The site on this SH3b domain-containing protein posed a mixed chemical problem. Its strands presented a lysine, aromatic rings and exposed backbone beside a short helix and loops, so a binder had to accommodate charge, nonpolar surface and hydrogen-bonding groups within one patch. The binder was a 114-residue nanobody (VHH). All structures and binding outcomes described here were computed predictions, not measurements.

Target sequence: MALVAGTGAAAHAAGPYPYAGSDDIGRRLTVCATDLQVRDVVGVLRRGDTFTVKGFDGAYKEWVYGFAYGRVNAHGWVQNGWFCNA

Starting nanobody: QVQLVESGGGLVQVGGSLRLSCVVSGSIPSKNLIGWYRQAPGKRREMVADILTNGNADYAGSVKGRFTISRDNAKKTSYLQMNNVKPEDTGVYYCRLLFSGSYWGQGTQVTVSS

Predicted starting complex, target first:
């Protein structure tokens, strides 16, 4: 994996991580974006926080439903493509 | 086509127990989420419990310690064991299947009488 030179925001802009898919349902994945907004709650996941995948929405699985750990500690939707171990 | 049918609802006395069942028919992906939701008159539908194919379960705070969700993957069935029921548990209980998009059952009424 090539090292990406840049700030923590580069993970948001350059997030080259593969999308989580159906085989990831039930997995607790690691957030590798600096900030990953959790929709339907007021909350943000930080780099190193974890998220358990429970399902998807969108024609290309753009949205991931699951349980957001850390300070959010609630169910919600996040944008796919920001999990470095998907 | 995927269908969900809830059963087991009815009248139950405060402090009593009731077991709900949700049977999924049709072809579905092996990894999925089954959830139980409820809706009381004049309220929004709320999550009660959900369970992944691997058995990991989550509960709403209001039911933790009283309700137990389970599933039998071979029968494509989820169970919601409701113990020590309270008046606030009254409502229509819906089963939901999620993997990509959602499928809902038609609901089963639970009425807790004092």
């Amino acid at each position: 994996m090539a090292l990406v030179a840049g700030t923590g925001a580069a993970a948001h802009a350059a997030g080259p991580y593969p999308y989580a898919g159906s085989d990831d349902i039930g997995r607790r994945l690691t957030v590798c974006a600096t900030d990953l907004q959790v929709r339907d709650v007021v909350g943000v996941l930080r780099r190193g926080d974890t998220f358990t995948v429970k399902g998807f929405d969108g024609a290309y699985k753009e949205w991931v439903y699951g349980f957001a750990y850390g300070r959010v500690n609630a169910h919600g939707w996040v944008q796919n493509g920001w999990f470095c171990n998907a | 086509q995927v269908q969900l049918v809830e059963s087991g609802g009815g009248l139950v006395q405060v402090g009593g127990s009731l077991r709900l069942s949700c049977v999924v028919s049709g072809s579905i992906p092996s990894k999925n989420l089954i959830g139980w939701y409820r809706q009381a008159p004049g309220k929004r539908r709320e999550m009660v419990a959900d369970i992944l194919t691997n058995g990991n379960a989550d509960y709403a705070g209001s039911v933790k310690g009283r309700f137990t969700i389970s599933r039998d993957n071979a029968k494509k069935t989820s169970y919601l064991q409701m113990n020590n029921v309270k008046p606030e548990d009254t409502g229509v209980y819906y089963c939901r299947l999620l993997f990509s998009g959602s499928y809902w059952g038609q609901g089963t009424q639970v009425t807790v009488s004092s």

Residues were numbered sequentially along each chain, not by an antibody convention. Each variant was made from, and compared with, the best design so far, called the parent. All replacements were in the nanobody, which initially met the target through its three binding loops, CDR1, CDR2 and CDR3.

The first variant carried D58->P in CDR2, where the aspartate had formed a salt bridge with target K54 and rested against target H75. The result was a large predicted loss, and the complex could not be modelled with confidence. Proline lacks the charge and restricts the backbone, and either effect may have contributed.

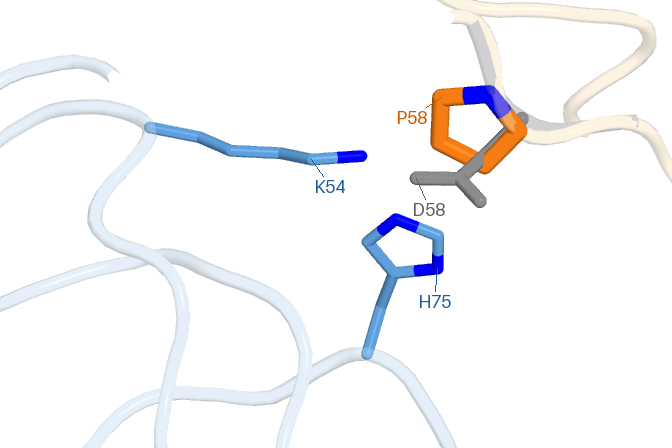
D58->P laid onto the parent's pose near target K54 and H75, with the old side chain gray, the new one orange and target residues blue. Each close-up shows one of several predicted models, with close polar atoms joined by dashes; some don't hold up in repeat predictions, and the text doesn't count them.

L33->I in CDR1 was paired with D58->E. The leucine had lain against target K54 and Y65, and the aspartate had engaged target K54 and H75. Predicted affinity decreased sharply, and no reliable binding orientation emerged. Both replacements conserved chemical class, which suggested a problem of shape or reach, although this variant could not separate their effects.

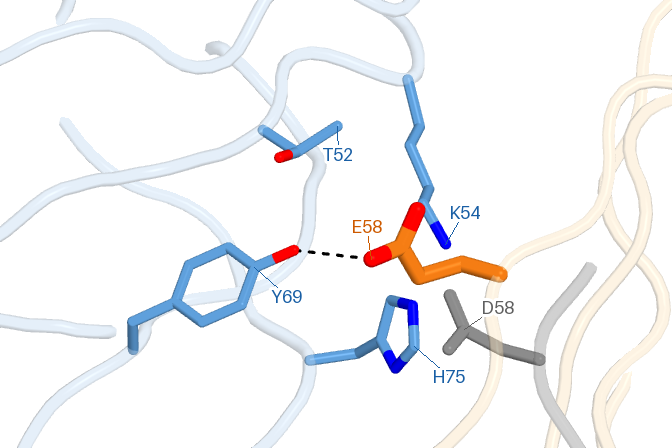
D58->E with target T52, K54, Y69 and H75.

In CDR3, L98->V shortened a side chain that had touched target G55 and Y65. A large predicted loss followed, with the nanobody's placement left uncertain. Glycine leaves room for a partner to approach the backbone, and valine may have been too short to fill that space beside the tyrosine ring.

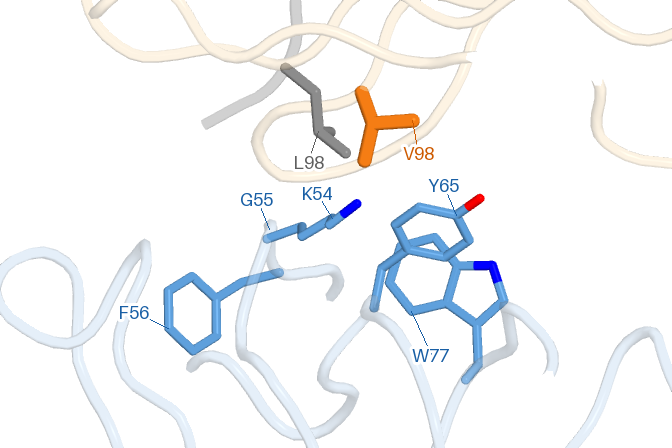
L98->V with target K54, G55, F56, Y65 and W77.

L52->E put an acid in CDR2 in place of a leucine that had sat against target G26 and K54. Predicted affinity fell steeply, and the new contacts could not be assigned. Despite the nearby lysine, this position probably called for nonpolar contact, and a partly buried carboxylate would have been costly to strip of water.

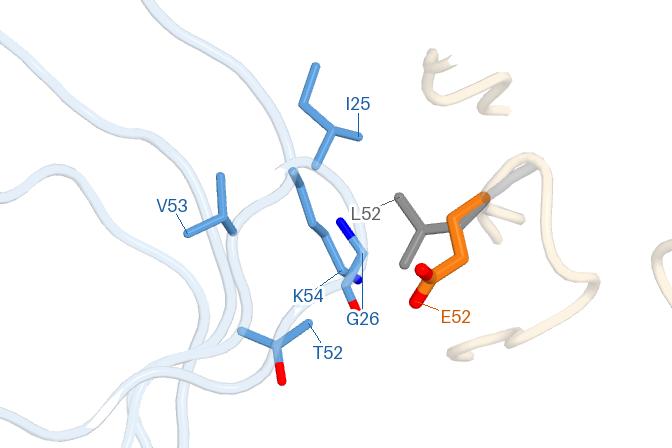
L52->E laid onto the parent's pose, near target G26, V53 and K54.

F99->L altered a CDR3 residue whose backbone had been hydrogen-bonded to that of target F56. This produced a large predicted loss and no dependable model of the complex. Leucine can make the same backbone bond, so the contacts did not explain the result; the ring may have helped to shape the loop.

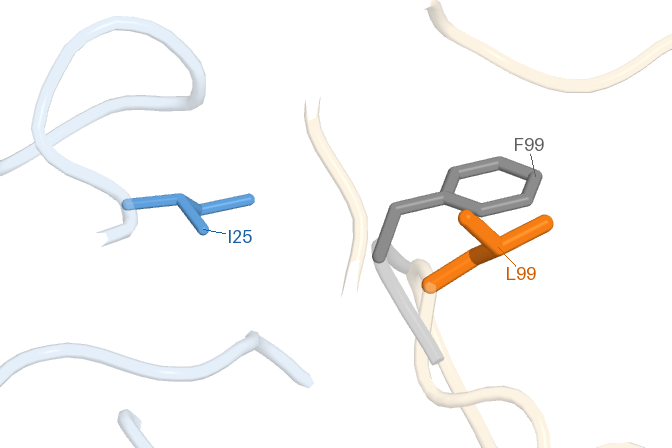
F99->L beside target I25.

With L52->M, the leucine against target G26 and K54 became an unbranched, more flexible nonpolar residue. Predicted affinity decreased, though by less than with glutamate, and the binding geometry was uncertain. Nonpolar character alone was apparently insufficient without the branched shape of leucine.

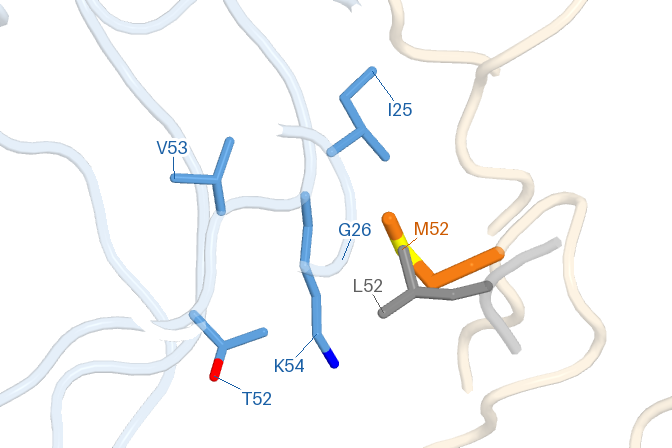
L52->M with target I25, G26, T52, V53 and K54.

K31->D reversed a charge in CDR1, where the lysine had hydrogen-bonded to the backbone of target D23 and lain along target D23 and I25. The predicted loss was large, and no trustworthy pose remained. Aspartate probably lacked the reach for those contacts and may also have been repelled by the target's acid.

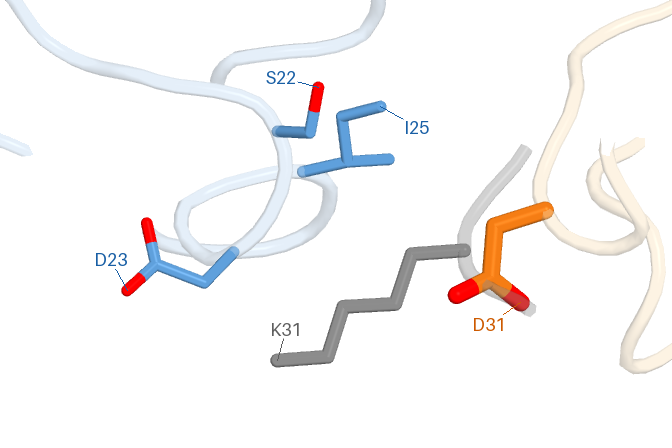
K31->D with target S22, D23 and I25.

L52->T substituted a smaller, partly polar residue for the leucine touching target G26 and K54. Predicted affinity dropped markedly, leaving the interface unresolved. Threonine branches closer to the backbone and presumably could not cover the same surface.

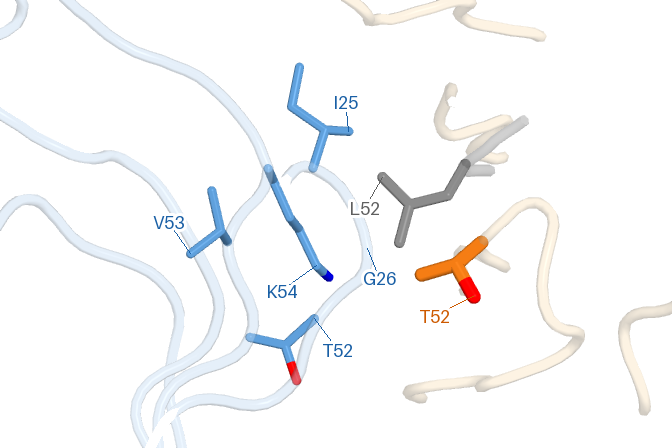
L52->T among target I25, G26, T52, V53 and K54.

The next variant combined N54->D in CDR2 with S100->F in CDR3. The asparagine had only grazed target G26, and the serine had only grazed target F56. The pair gave a predicted gain and became the parent. Binder D54 made no persistent contact with the target, whereas binder F100 lay against target S22, F56, G58, A59 and K61. That added surface was a plausible cause, but an indirect effect of the new acid was also possible, and neither replacement could be credited alone.

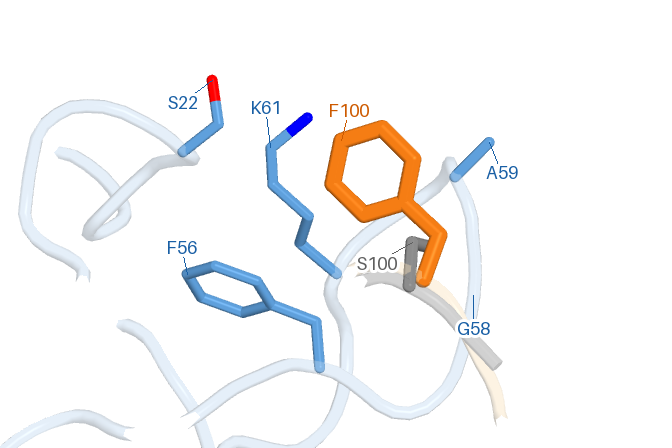
S100->F with target S22, F56, G58, A59 and K61.

On this parent, D50->S removed a CDR2 carboxylate that had pressed against target K54 and formed a salt bridge with it. Predicted affinity decreased greatly, and the nanobody could not be placed reliably. A short, neutral serine cannot supply an ion pair, and the remaining acid at binder D58 apparently did not compensate.

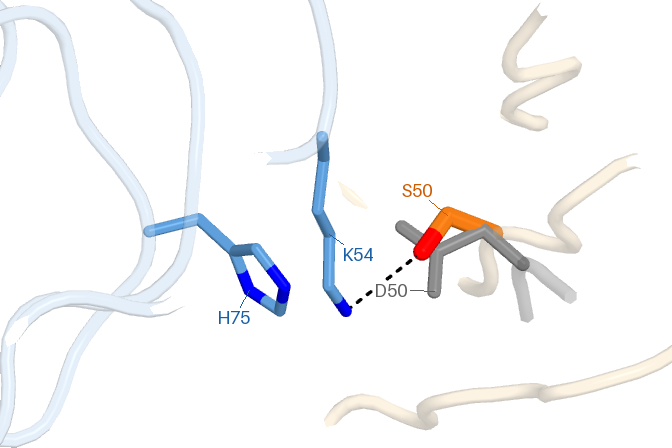
D50->S with target K54 and H75.

L52->W was introduced together with R96->L in CDR3. The original leucine had contacted target G26 and K54, while the arginine had just brushed target Y65 and W77. The outcome was a large predicted loss, without a well-defined complex. Tryptophan may have been too bulky, but removal of the arginine could also have mattered.

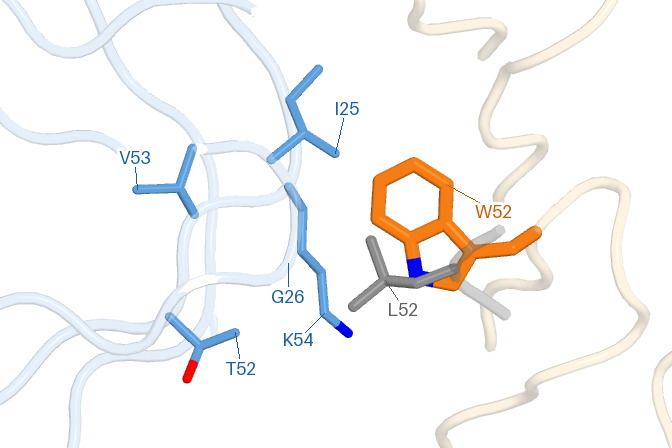
L52->W with target I25, G26, T52, V53 and K54.

Another variant joined D50->S to G101->D in CDR3. The aspartate had paired with target K54, and the glycine had shared a backbone hydrogen bond with target F56. Predicted affinity fell far below that of the parent, and the pose was indeterminate. D50->S alone had already caused a large predicted loss, so the effect of G101->D could not be read from this result.

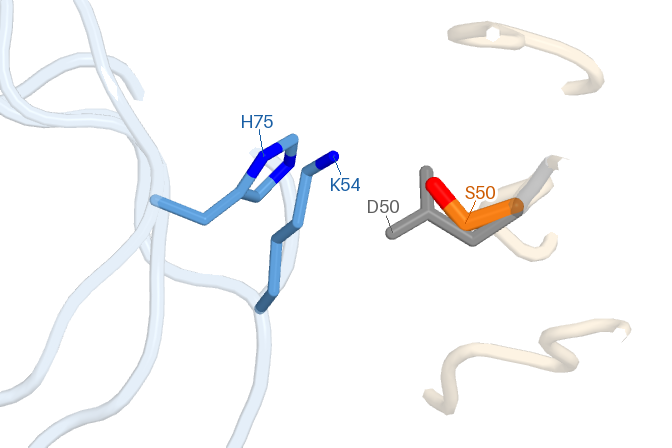
D50->S laid onto the parent's pose, near target K54 and H75.

F100->N exchanged the ring that had spanned target S22, F56, G58, A59 and K61 for a small amide. Predicted affinity increased, and this variant, still carrying N54->D, became the parent. Binder N100 touched only target G58 and A59, so the extent of contact did not explain the gain. A compact polar residue may simply have suited this target loop better than a large hydrophobic one.

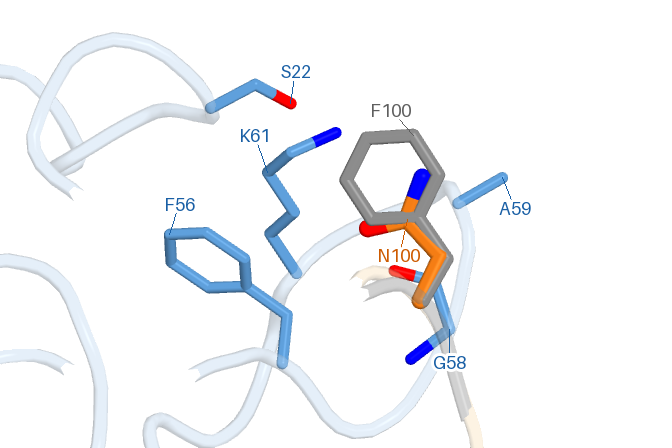
F100->N with target S22, F56, G58, A59 and K61.

D58->N and N100->H were then made together. The aspartate had bridged to target K54 and touched target H75, and the asparagine had met target G58 and A59. A large predicted loss resulted, with no credible arrangement of the two chains. Neutralizing the acid was a likely contributor, although the histidine's share was unknown.

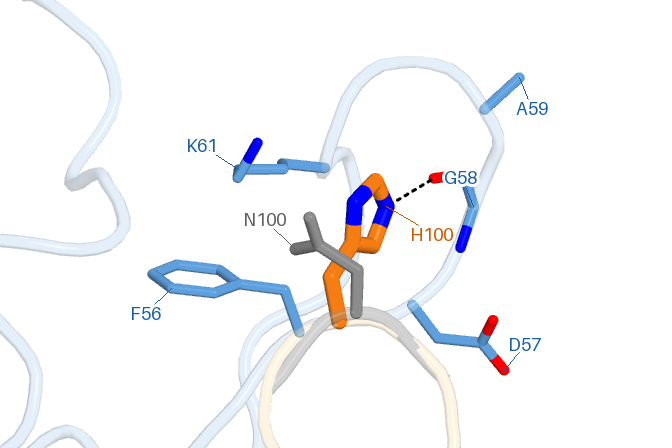
N100->H with target F56, D57, G58, A59 and K61.

L52->D accompanied R96->A, changing the leucine against target G26 and K54 and the arginine at the fringe of target Y65 and W77. Predicted affinity decreased steeply, and no contacts could be stated with confidence. The result was consistent with the poor tolerance of polar residues at binder position 52, but the alanine's effect was not isolated.

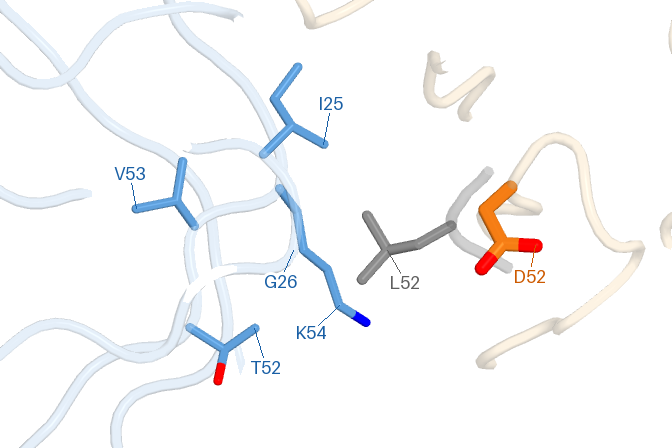
L52->D with target I25, G26, T52, V53 and K54.

D58->G deleted the side chain that had paired with target K54 and leaned on target H75. This brought a large predicted loss. The glycine kept no lasting contact with the target, so the missing salt bridge and packing were the likely causes, perhaps along with a looser backbone.

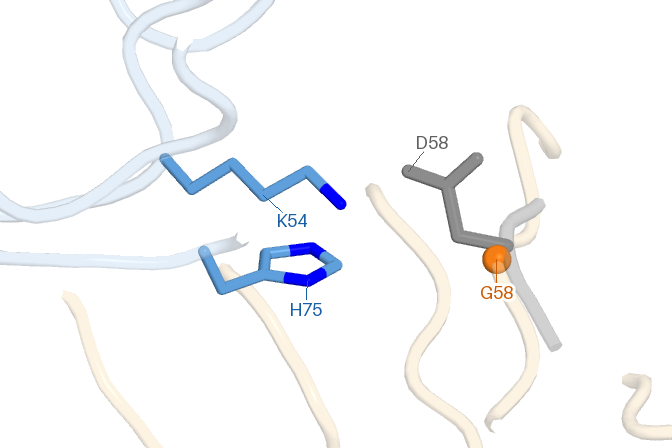
D58->G with target K54 and H75.

G101->V added a branched side chain where the glycine had been hydrogen-bonded, backbone to backbone, with target F56. Predicted affinity decreased. Valine made only glancing contact with target F56, and the hydrogen bond was absent. Its bulk or narrower range of backbone angles probably kept the chains from approaching closely.

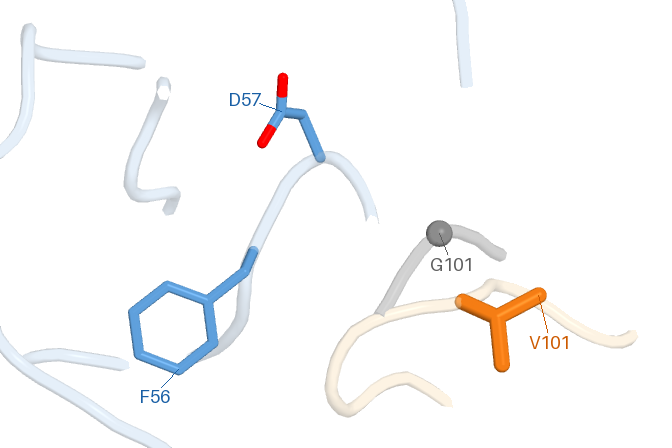
G101->V with target F56 and D57.

D58->E, made on its own, lengthened the acid that had engaged target K54 and H75 by one methylene. The variant showed a predicted loss. Glutamate retained the salt bridge to target K54, hydrogen-bonded to target H75 and touched target F67, so the contacts offered no obvious explanation. The longer side chain may have paid a price in strain or lost freedom to make them.

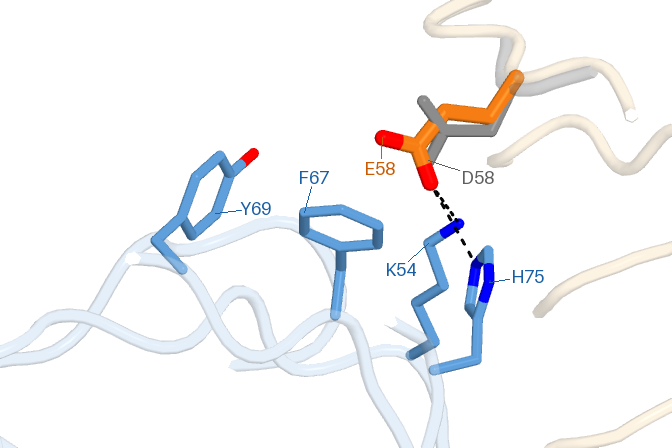
D58->E with target K54, F67, Y69 and H75.

The best design overall was the one produced by F100->N. It differed from the starting nanobody by N54->D and S100->N and represented a large predicted gain over it, although its interface was modelled with only moderate confidence.

Final nanobody: QVQLVESGGGLVQVGGSLRLSCVVSGSIPSKNLIGWYRQAPGKRREMVADILTDGNADYAGSVKGRFTISRDNAKKTSYLQMNNVKPEDTGVYYCRLLFNGSYWGQGTQVTVSS

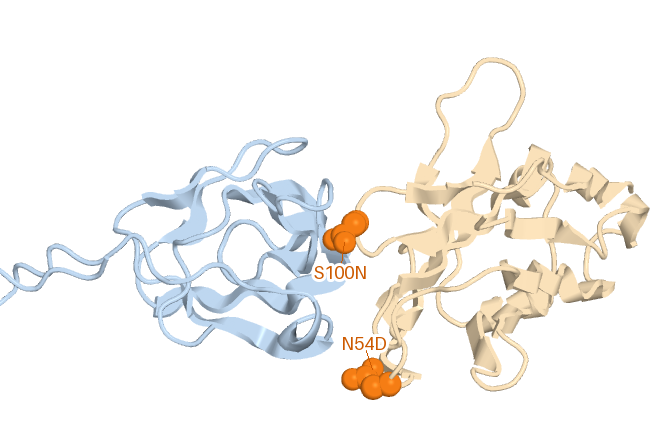
The whole final complex, with the target pale blue, the binder pale orange and the side chains from N54->D and S100->N as orange spheres.

Taken together, the predictions favored a binder that surrounded target K54 with both charge and nonpolar surface, matching the lysine's charged tip and hydrocarbon stem. Short acids at binder D50 and D58 formed the salt bridges and, along with framework M47, contacted target H75 in the final model. Binder L33 and L52 flanked the lysine, while binder L98 covered target G55 and Y65. Leucine was preferred over the alternatives tried at binder positions 52 and 98, whereas position 33 was never varied alone.

On either side, the predictions favored a long, basic K31 on the binder against target D23 and I25, and a CDR3 that kept F99 and G101 hydrogen-bonded to the backbone of target F56. Binder position 100 had room for change, with asparagine preferred to phenylalanine beside target G58 and A59; the separate value of binder D54 remained unknown. The binder changes they disfavored were removing either salt-bridging acid, lengthening D58, reversing the charge of K31, making L52 polar or unbranched, shortening L98, taking the ring from F99 and adding bulk at G101. Even conservative replacements lowered predicted affinity, which suggested that this site selected for side-chain shape as well as chemical class.